# Designing a nanobody against a Coriobacteriia nucleotidyltransferase domain-containing protein

Target sequence: MENTGIKQSVLESIVECARRHGLARVVLFGSRARGSHRPKSDIDLALAGGDQTRFVLDLEEEAPTLLRFDFVNLDGPASPELLARIQTDGKVLYEEAR

Starting nanobody, numbered sequentially along the chain: QVQLVESGGALVQPGGSLRLSCAASGFTFRDRSTRWYRQAPGKEREWVAGMYKGDGRTSYEDSVKGRFTISRDDARNTVYLQMNSLKPEDTAVYYCNVRIGRDYWGQGTQVTVSS

Predicted structure:
Amino acid sequence: MENTGIKQSVLESIVECARRHGLARVVLFGSRARGSHRPKSDIDLALAGGDQTRFVLDLEEEAPTLLRFDFVNLDGPASPELLARIQTDGKVLYEEAR
Amino acid sequence: QVQLVESGGALVQPGGSLRLSCAASGFTFRDRSTRWYRQAPGKEREWVAGMYKGDGRTSYEDSVKGRFTISRDDARNTVYLQMNSLKPEDTAVYYCNVRIGRDYWGQGTQVTVSS
């Protein structure tokens, strides 16, 4: 997961939290997925499945970073523009095993 | 009002030990994940250790694993950082932190490890 500016410990926290709350998928999007971020840019995550409410609350408190997260619920209504950006730029961080 | 107060920082020799305390008001540590950060002169604040709400699982930055231990005393609403085998590179101001919508910080406590 190079050129995202996200430390491995933070990526591991995202994955562990996603697994704990039964998420189906977590996708990084936005400037960090494109490699155009600033050092303090938010971490933009698109979420599918699972207990997203618990995931969001826990990750915000637990992650070893001072960066902010921004979340999109892929199971809910989202603009076609946003979905297209996620599909174009997105990098899958976590996907549940089948 | 959320408040955090760190204490216990001191000057110690290499190889020594310290225990830092973080007392809280306005919330209960049992219900919130807590993190310790430190900031050395001329450097950015860096994450040191965390304790997760609920099961109290802990995690540590690689350079402190095996030497530092985070713990919690629910009766005193206090979180601790036990620091063993201290090295000069551990010299920093240590902060406890919670993120409840926004980041809350204490004023910090200075740890100096020097001969």
């Amino acid at each position: 997961m190079e050129n995202t500016g996200i430390k491995q410990s933070v990526l591991e926290s995202i994955v562990e939290c996603a697994r704990r709350h039964g998420l189906a998928r977590v996708v990084l999007f936005g400037s960090r997925a494109r490699g155009s971020h600033r050092p303090k840019s938010d971490i933009d995550l698109a979420l599918a499945g699972g207990d997203q409410t618990r995931f969001v609350l826990d990750l915000e408190e637990e992650a070893p970073t001072l960066l902010r997260f921004d979340f999109v619920n892929l199971d809910g209504p989202a603009s076609p523009e946003l979905l297209a950006r996620i599909q174009t730029d997105g990098k899958v961080l976590y996907e549940e095993a089948r | 009002q959320v408040q955090l107060v760190e204490s216990g920082g001191a000057l110690v020799q290499p190889g020594g030990s310290l225990r830092l305390s973080c007392a809280a008001s306005g919330f209960t540590f049992r219900d919130r994940s807590t993190r310790w950060y430190r900031q050395a002169p001329g450097k950015e604040r860096e994450w040191v250790a965390g304790m997760y709400k609920g099961d109290g699982r802990t995690s540590y930055e690689d350079s402190v694993k095996g030497r530092f231990t985070i713990s919690r005393d629910d009766a005193r609403n206090t979180v601790y950082l036990q620091m063993n085998s201290l090295k000069p590179e551990d010299t920093a101001v240590y902060y406890c932190n919670v993120r409840i919508g926004r980041d809350y910080w204490g004023q910090g406590t200075q740890v100096t490890v020097s001969s």

All structures and binding effects here are predictions from computer models, not measurements.

## Round 1: Arg32→Ala

Q: Does Arg32→Ala in the binder's CDR1 confer improved recognition of the target?

A: No, predicted recognition is far worse than for the parent, meaning the best design so far, here the starting one. Arg32 forms a salt bridge with target Glu61, which alanine's methyl group cannot replace. The variant has no reliable modelled placement, suggesting that this polar link matters. The change is dropped.

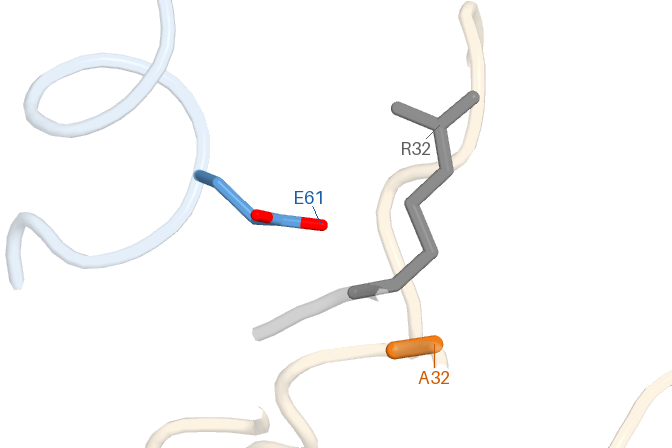
Arg32→Ala near Glu61, with the old side chain gray, the new one orange and target residues blue. Throughout, dashed lines are the polar contacts of just the one model drawn; the description keeps to bonds found in a majority of the models.

## Round 2: Ser33→Asn, Tyr52→Arg, Asp103→Glu

Q: How would Ser33→Asn (CDR1), Tyr52→Arg (CDR2) and Asp103→Glu (CDR3) change the binder's engagement with the target?

A: They weaken predicted engagement, so the parent stays. Ser33 hydrogen-bonds through its backbone to target Glu61 and, like Tyr52, rests against Glu62. Asp103 only grazes target Leu66 and Arg68. Asparagine may crowd the serine's site, but the new arrangement is uncertain and no single change can be blamed.

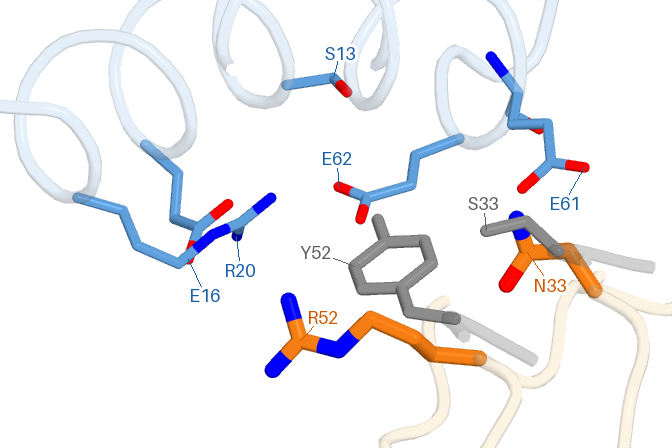
Tyr52→Arg and Ser33→Asn with target Glu16, Arg20, Glu61 and Glu62.

## Round 3: Arg35→Met

Q: Does Arg35→Met in CDR1 make the binder–target association less stable?

A: Yes, the predicted association is less stable, and Arg35 stays. It hydrogen-bonds to the backbone of Ala63 and Thr65 in a target loop. Methionine is also long and flexible, but its side chain cannot donate hydrogen bonds, which may be why the variant finds no dependable fit.

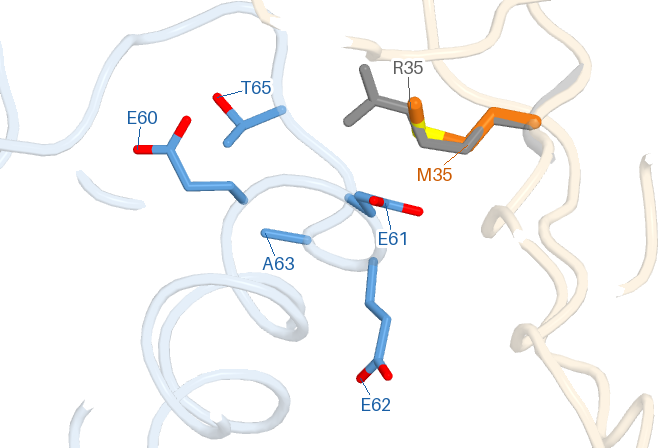
Arg35→Met overlaid on the parent's pose, near target Ala63 and Thr65.

## Round 4: Arg32→His, Tyr52→Lys, Gly101→Gln

Q: Do Arg32→His (CDR1), Tyr52→Lys (CDR2) and Gly101→Gln (CDR3) confer improved recognition?

A: Yes, predicted recognition improves, and all three enter the new parent. His32 replaces the salt bridge to target Glu61 with a hydrogen bond and close packing. Lys52 keeps tyrosine's contact with target Glu62 and also lies against Arg20, despite their like charges. Gln101 preserves glycine's backbone hydrogen bond to target Arg68.

Elsewhere, binder Ser33 loses touch with Glu62, and binder Lys53 comes near the similarly charged target Arg54. The added packing may outweigh these costs, but no change is isolated.

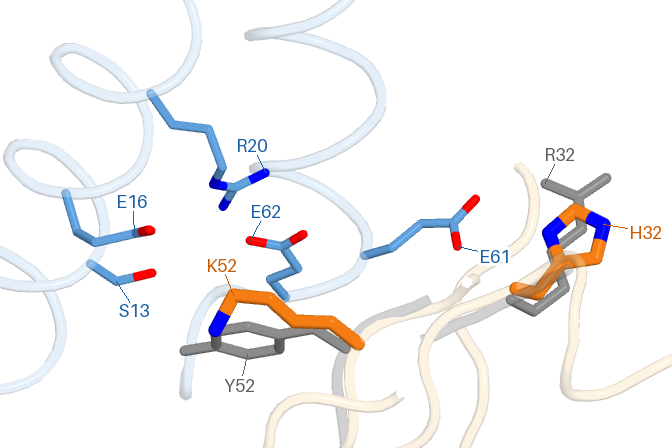
Tyr52→Lys and Arg32→His with target Arg20, Glu61 and Glu62.

## Round 5: Lys53→Glu, Arg57→Gln, Arg99→Phe

Q: How would Lys53→Glu and Arg57→Gln (CDR2), with Arg99→Phe (CDR3), change engagement?

A: They greatly weaken predicted engagement and are discarded. Glutamate puts a negative charge where Lys53 pairs with target Asp58, while Arg57 merely brushes target Glu16. Phenylalanine cannot reproduce Arg99's hydrogen bonds to the backbone of target Leu66 and Leu67. Charge reversal or lost bonding could each contribute, though the new contacts are unresolved.

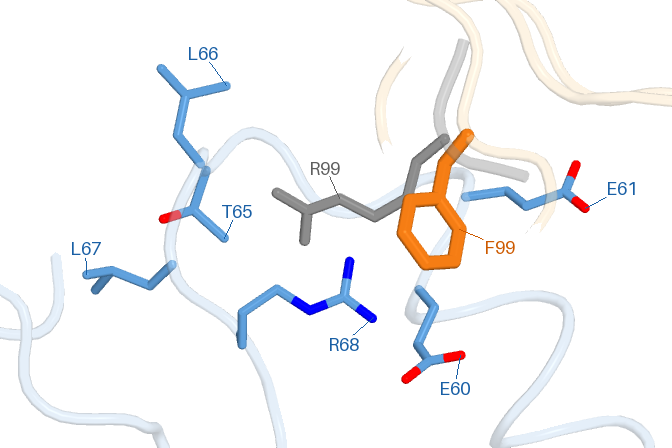
Arg99→Phe overlaid on the parent's pose, near target Leu66, Leu67 and Arg68.

## Round 6: Gln101→Trp

Q: Does Gln101→Trp in CDR3 make the association less stable?

A: Yes, it is predicted to be much less stable, so Gln101 remains. Both glycine and glutamine here bond to target Arg68 through the binder's backbone. Tryptophan has the same backbone atoms, so its bulky ring may disturb the loop's placement, but the model is too uncertain to show this.

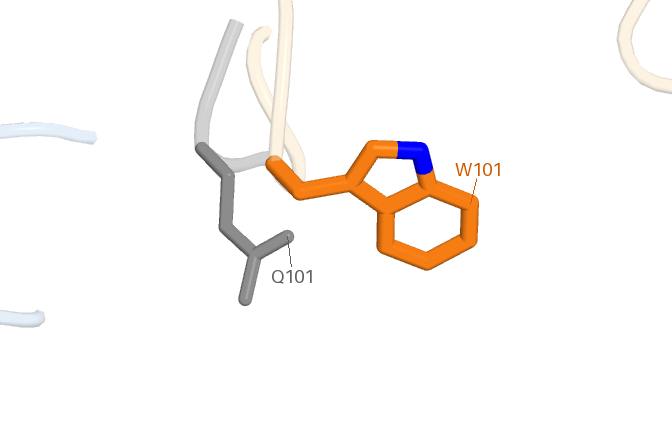
Gln101→Trp, with no target residue near enough to be drawn.

## Round 7: Lys52→His, Arg57→Asp

Q: Do Lys52→His and Arg57→Asp in CDR2 confer improved recognition?

A: No, predicted recognition worsens sharply, and neither is kept. Lys52 lies against target Arg20 and Glu62, and Arg57 sits at the edge of Glu16. The pair removes positive charge and adds an acid near these glutamates. Repulsion is plausible, although no trustworthy complex emerges to confirm it.

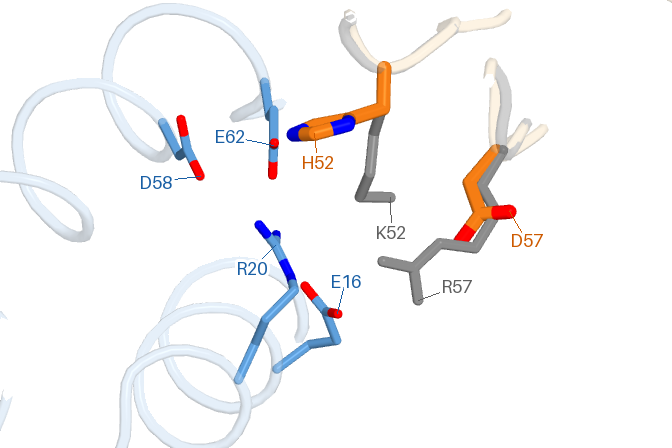
Lys52→His and Arg57→Asp overlaid on the parent's pose, near target Glu16, Arg20 and Glu62.

## Round 8: Ser33→Pro

Q: How would Ser33→Pro in CDR1 change engagement?

A: It weakens predicted engagement severely, and Ser33 stays. Serine nestles against target Glu61 and bonds to it through the main chain. Proline lacks a backbone NH and restricts the chain's shape, either of which could disrupt that bond. The variant's position on the target is unclear.

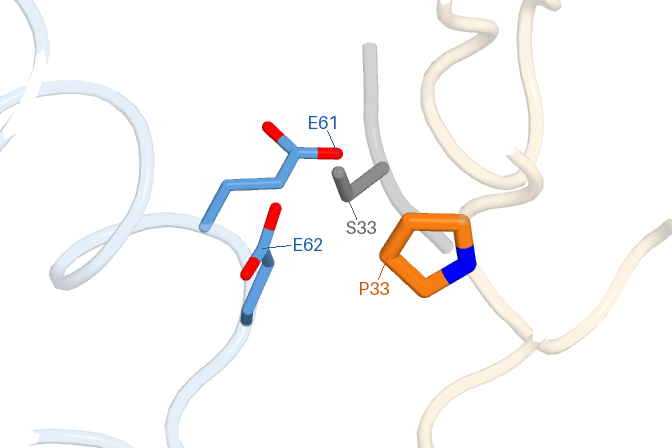
Ser33→Pro beside target Glu61 and Glu62.

## Round 9: Arg35→Lys

Q: Does Arg35→Lys in CDR1 make the association less stable?

A: No, predicted stability is about the same. Lysine bonds to the target backbone at Glu61 and Ala63, where arginine uses Ala63 and Thr65. Binder Ser33 regains contact with Glu62, and binder Lys53 is no longer close to target Arg54. Another long, positive donor apparently serves here, but without a gain the parent keeps Arg35.

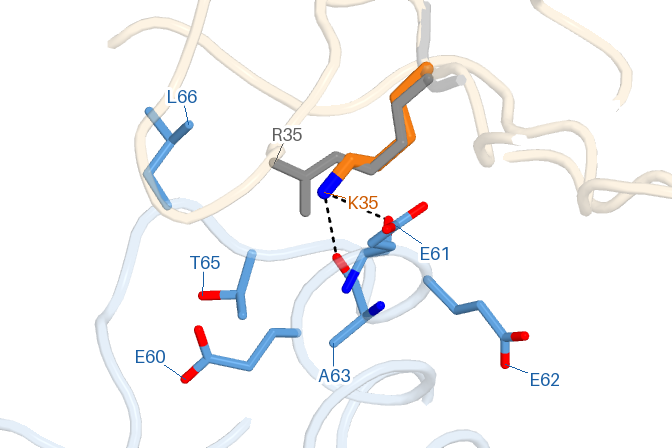
Arg35→Lys with target Glu61, Ala63 and Thr65.

## Round 10: Asp31→Arg, Arg99→His, Gln101→Tyr

Q: Do Asp31→Arg (CDR1), Arg99→His and Gln101→Tyr (both CDR3) confer improved recognition?

A: No, predicted recognition is much poorer, and the parent stands. Asp31 hardly meets target Glu61. Histidine may be too short for Arg99's bonds to the target's Leu66 and Leu67 backbone, while tyrosine adds a ring where Gln101 bonds to Arg68. Without a credible bound structure, these remain possibilities.

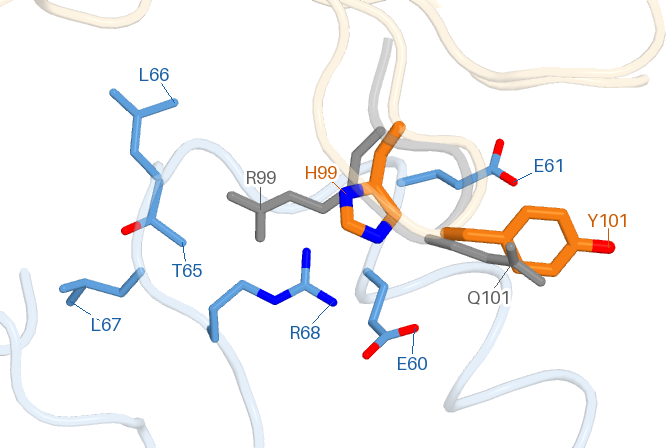
Arg99→His and Gln101→Tyr overlaid on the parent's pose, near target Leu66, Leu67 and Arg68.

## Round 11: Lys52→Phe, Lys53→Gly

Q: How would Lys52→Phe and Lys53→Gly in CDR2 change engagement?

A: They strengthen predicted engagement, and both join the parent. Phe52 still touches target Glu62 but no longer holds a positive charge near Arg20. Gly53 makes no lasting contact, giving up both the salt bridge to target Asp58 and the like-charge approach to Arg54.

Meanwhile, binder Arg57 gains a salt bridge with Glu62 and settles against Arg20, despite its charge. Removing the lysines may ease repulsion and make room for Arg57, though the credit belongs to the pair.

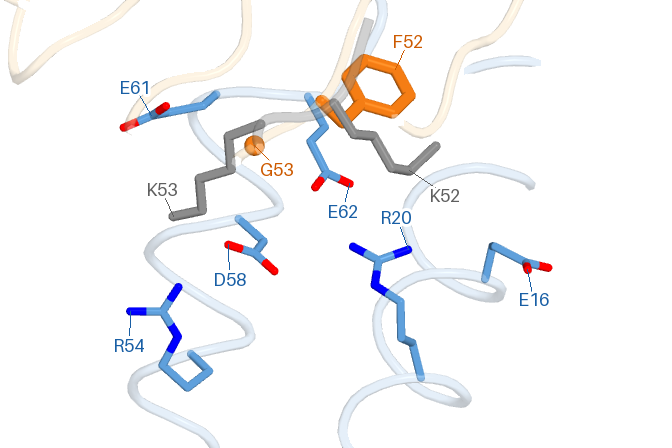
Lys52→Phe and Lys53→Gly with target Arg20, Arg54, Asp58 and Glu62.

## Round 12: Arg35→Lys, Arg57→Met, Arg99→Lys

Q: Do Arg35→Lys (CDR1), Arg57→Met (CDR2) and Arg99→Lys (CDR3) make the association less stable?

A: Yes, predicted stability falls steeply, no clear binding mode emerges, and the arginines stay. Lys35 alone is neutral in round 9, which casts suspicion on the others. Methionine cannot form Arg57's salt bridge with target Glu62, and lysine may not match Arg99's bonds to the target's Leu66 and Leu67 backbone.

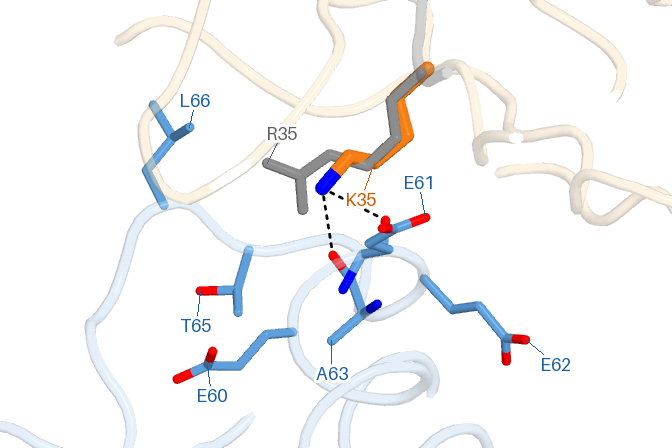
Arg35→Lys near target Glu61, Ala63 and Thr65.

## Round 13: Phe52→Ser

Q: Does Phe52→Ser in CDR2 confer improved recognition?

A: Yes, predicted recognition improves, and Ser52 is carried forward. Phenylalanine leans against target Glu62, whereas serine only skims it, so added contact does not explain the gain. A small polar group may suit this charged surface better than a hydrophobic ring, or leave more space for the salt bridge from binder Arg57.

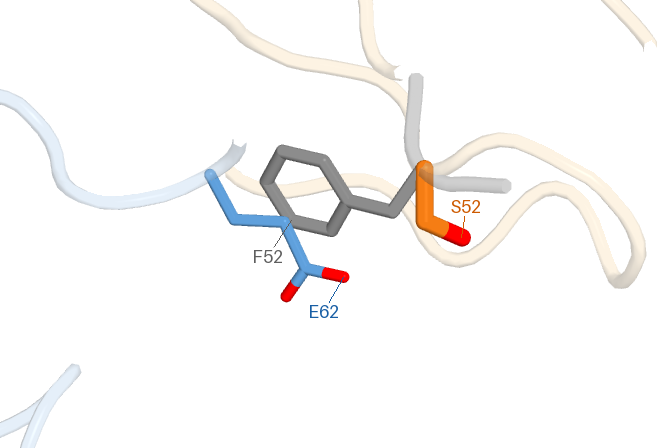
Phe52→Ser beside target Glu62.

## Round 14: Asp31→Glu, Arg35→Ile, Arg57→Tyr

Q: How would Asp31→Glu and Arg35→Ile (CDR1), with Arg57→Tyr (CDR2), change engagement?

A: They weaken predicted engagement greatly and are set aside. Asp31 is peripheral to target Glu61. Isoleucine cannot supply Arg35's bonds to the target loop, and tyrosine lacks the charge that pairs Arg57 with Glu62. These losses seem the likelier causes, although the variant cannot be placed with confidence.

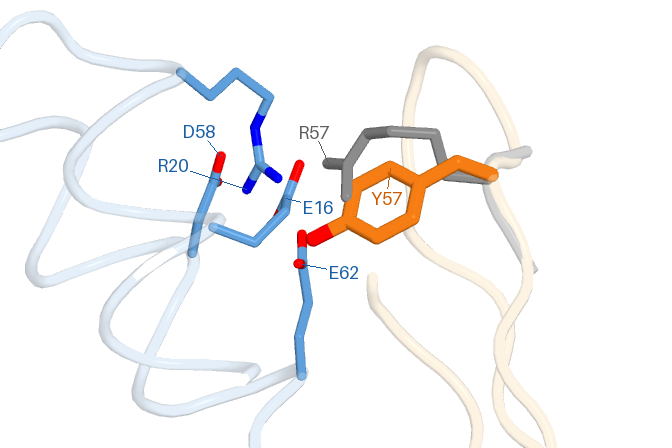
Arg57→Tyr overlaid on the parent's pose, near target Glu16, Arg20 and Glu62.

## Round 15: His32→Arg, Arg57→Tyr

Q: Do His32→Arg (CDR1) and Arg57→Tyr (CDR2) make the association less stable?

A: Yes, the predicted association is far less stable, and the parent is retained. Arg32 restores the salt bridge to target Glu61 in place of histidine's hydrogen bond and packing. Tyr57 lies against target Glu16, abandoning Arg20 and the salt bridge to Glu62, while binder Ser52 gains contact with Glu62. Losing Arg57's ion pair is a plausible cause, but the reversal at position 32 may also contribute.

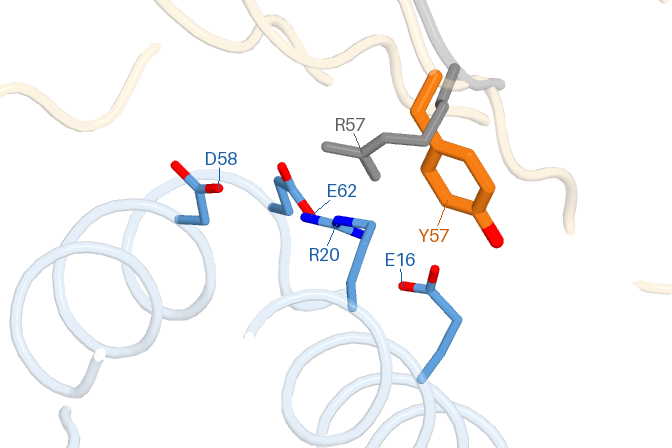
Arg57→Tyr with target Glu16, Arg20 and Glu62.

## Round 16: Arg35→Ala

Q: Does Arg35→Ala in CDR1 confer improved recognition?

A: No, predicted recognition is far worse, so Arg35 remains. Alanine can neither reach nor bond to the backbone of target Ala63 and Thr65, and the modelled fit becomes unreliable. Alongside the methionine and lysine results, this suggests that the site needs a donor as well as length.

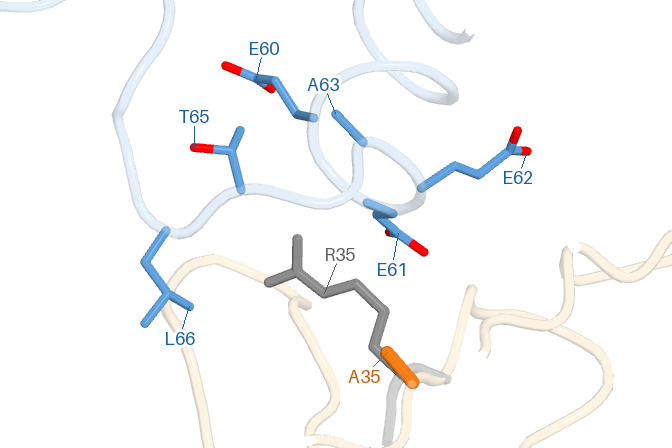
Arg35→Ala overlaid on the parent's pose, near target Ala63 and Thr65.

## Round 17: His32→Lys, Arg35→Asn, Arg99→His

Q: How would His32→Lys and Arg35→Asn (CDR1), with Arg99→His (CDR3), change engagement?

A: They weaken predicted engagement drastically, and none is adopted. Lysine could in principle take over His32's link to target Glu61. Asparagine and histidine can donate hydrogen bonds, but may fall short of the target loop that both arginines reach. The uncertain structure leaves the cause open.

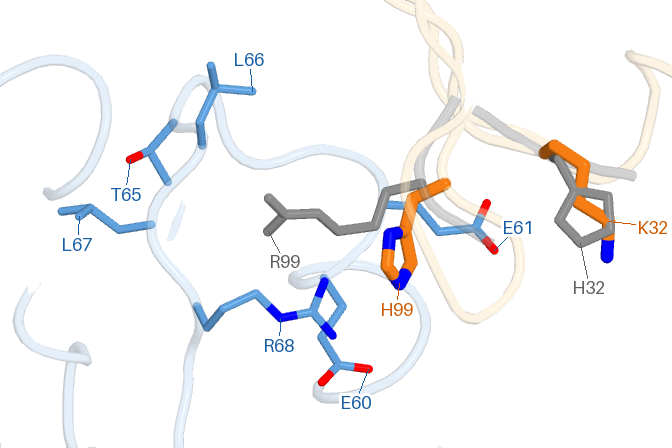
Arg99→His and His32→Lys overlaid on the parent's pose, near target Glu61, Leu66 and Leu67.

## Round 18: Ser33→Pro, Arg57→Ile, Arg102→Ser

Q: Do Ser33→Pro (CDR1), Arg57→Ile (CDR2) and Arg102→Ser (CDR3) make the association less stable?

A: Yes, predicted stability drops sharply, with no convincing placement, and the parent stays. Proline, which threatens the backbone bond to target Glu61, is already damaging alone in round 8. Isoleucine also removes the charge facing target Glu62. Arg102 scarcely reaches target Arg68, and its replacement cannot be judged separately.

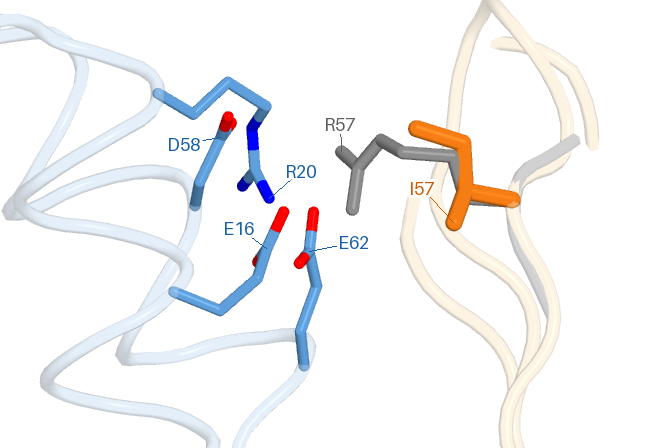
Arg57→Ile overlaid on the parent's pose, near target Arg20 and Glu62.

## Round 19: Asp31→His, Gln101→Trp

Q: Do Asp31→His (CDR1) and Gln101→Trp (CDR3) confer improved recognition?

A: No, predicted recognition is much worse, and both are dropped. Asp31 has only a glancing contact with target Glu61, while Gln101 makes the backbone bond to Arg68. The new contacts cannot be established, but tryptophan's solo result in round 6 suggests it could account for the loss.

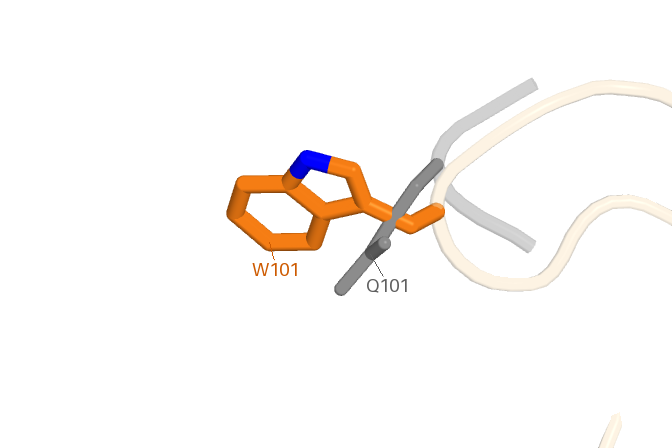
Gln101→Trp overlaid on the parent's pose, with no target residue near enough to be drawn.

## The final design

The best design comes from round 13 and carries Arg32→His, Tyr52→Ser, Lys53→Gly and Gly101→Gln. It is predicted to bind far better than the starting nanobody, with a confidently modelled interface.

Final sequence: QVQLVESGGALVQPGGSLRLSCAASGFTFRDHSTRWYRQAPGKEREWVAGMSGGDGRTSYEDSVKGRFTISRDDARNTVYLQMNSLKPEDTAVYYCNVRIQRDYWGQGTQVTVSS

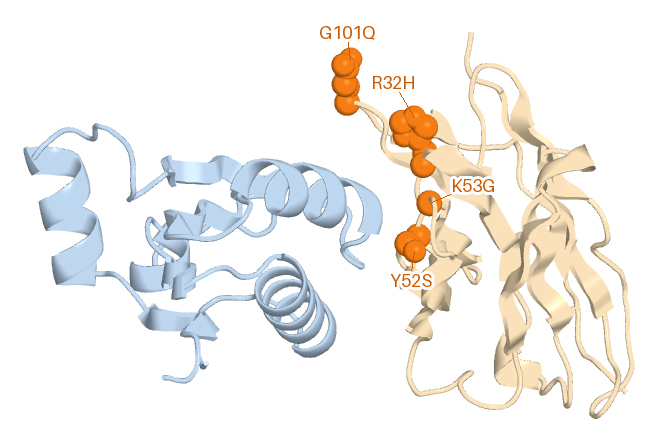
The whole final complex, with the target pale blue, the binder pale orange and side chains that differ from the start as orange spheres.

## What this target wants from a binder

The predictions favor a binder that pairs with the target's helical Glu61 and Glu62 and hydrogen-bonds along the following loop, up to Arg68 in a strand.

For Glu61, they favor a polar partner such as histidine at binder position 32, with Ser33 supplying a backbone bond. For Glu62, they favor Arg57 beside a small Ser52 and Gly53. The salt bridge to target Asp58 appears dispensable.

The loop's backbone suits long, positive donors: arginine or lysine at binder position 35, and arginine at 99, although the latter is only ever changed in combination. Binder Gln101 holds Arg68 through its backbone. In the framework, which is never varied, Tyr37 bonds to the target's Thr65 backbone, Tyr37 and Trp105 cover Leu66, and Trp47 rests against Pro64.

The predictions argue against alanine at 32, proline at 33, nonpolar residues at 35 and large aromatic rings at 101. Every combination that replaces Arg57 or Arg99 also fares far worse, so both are best kept, even though each sits near a target arginine.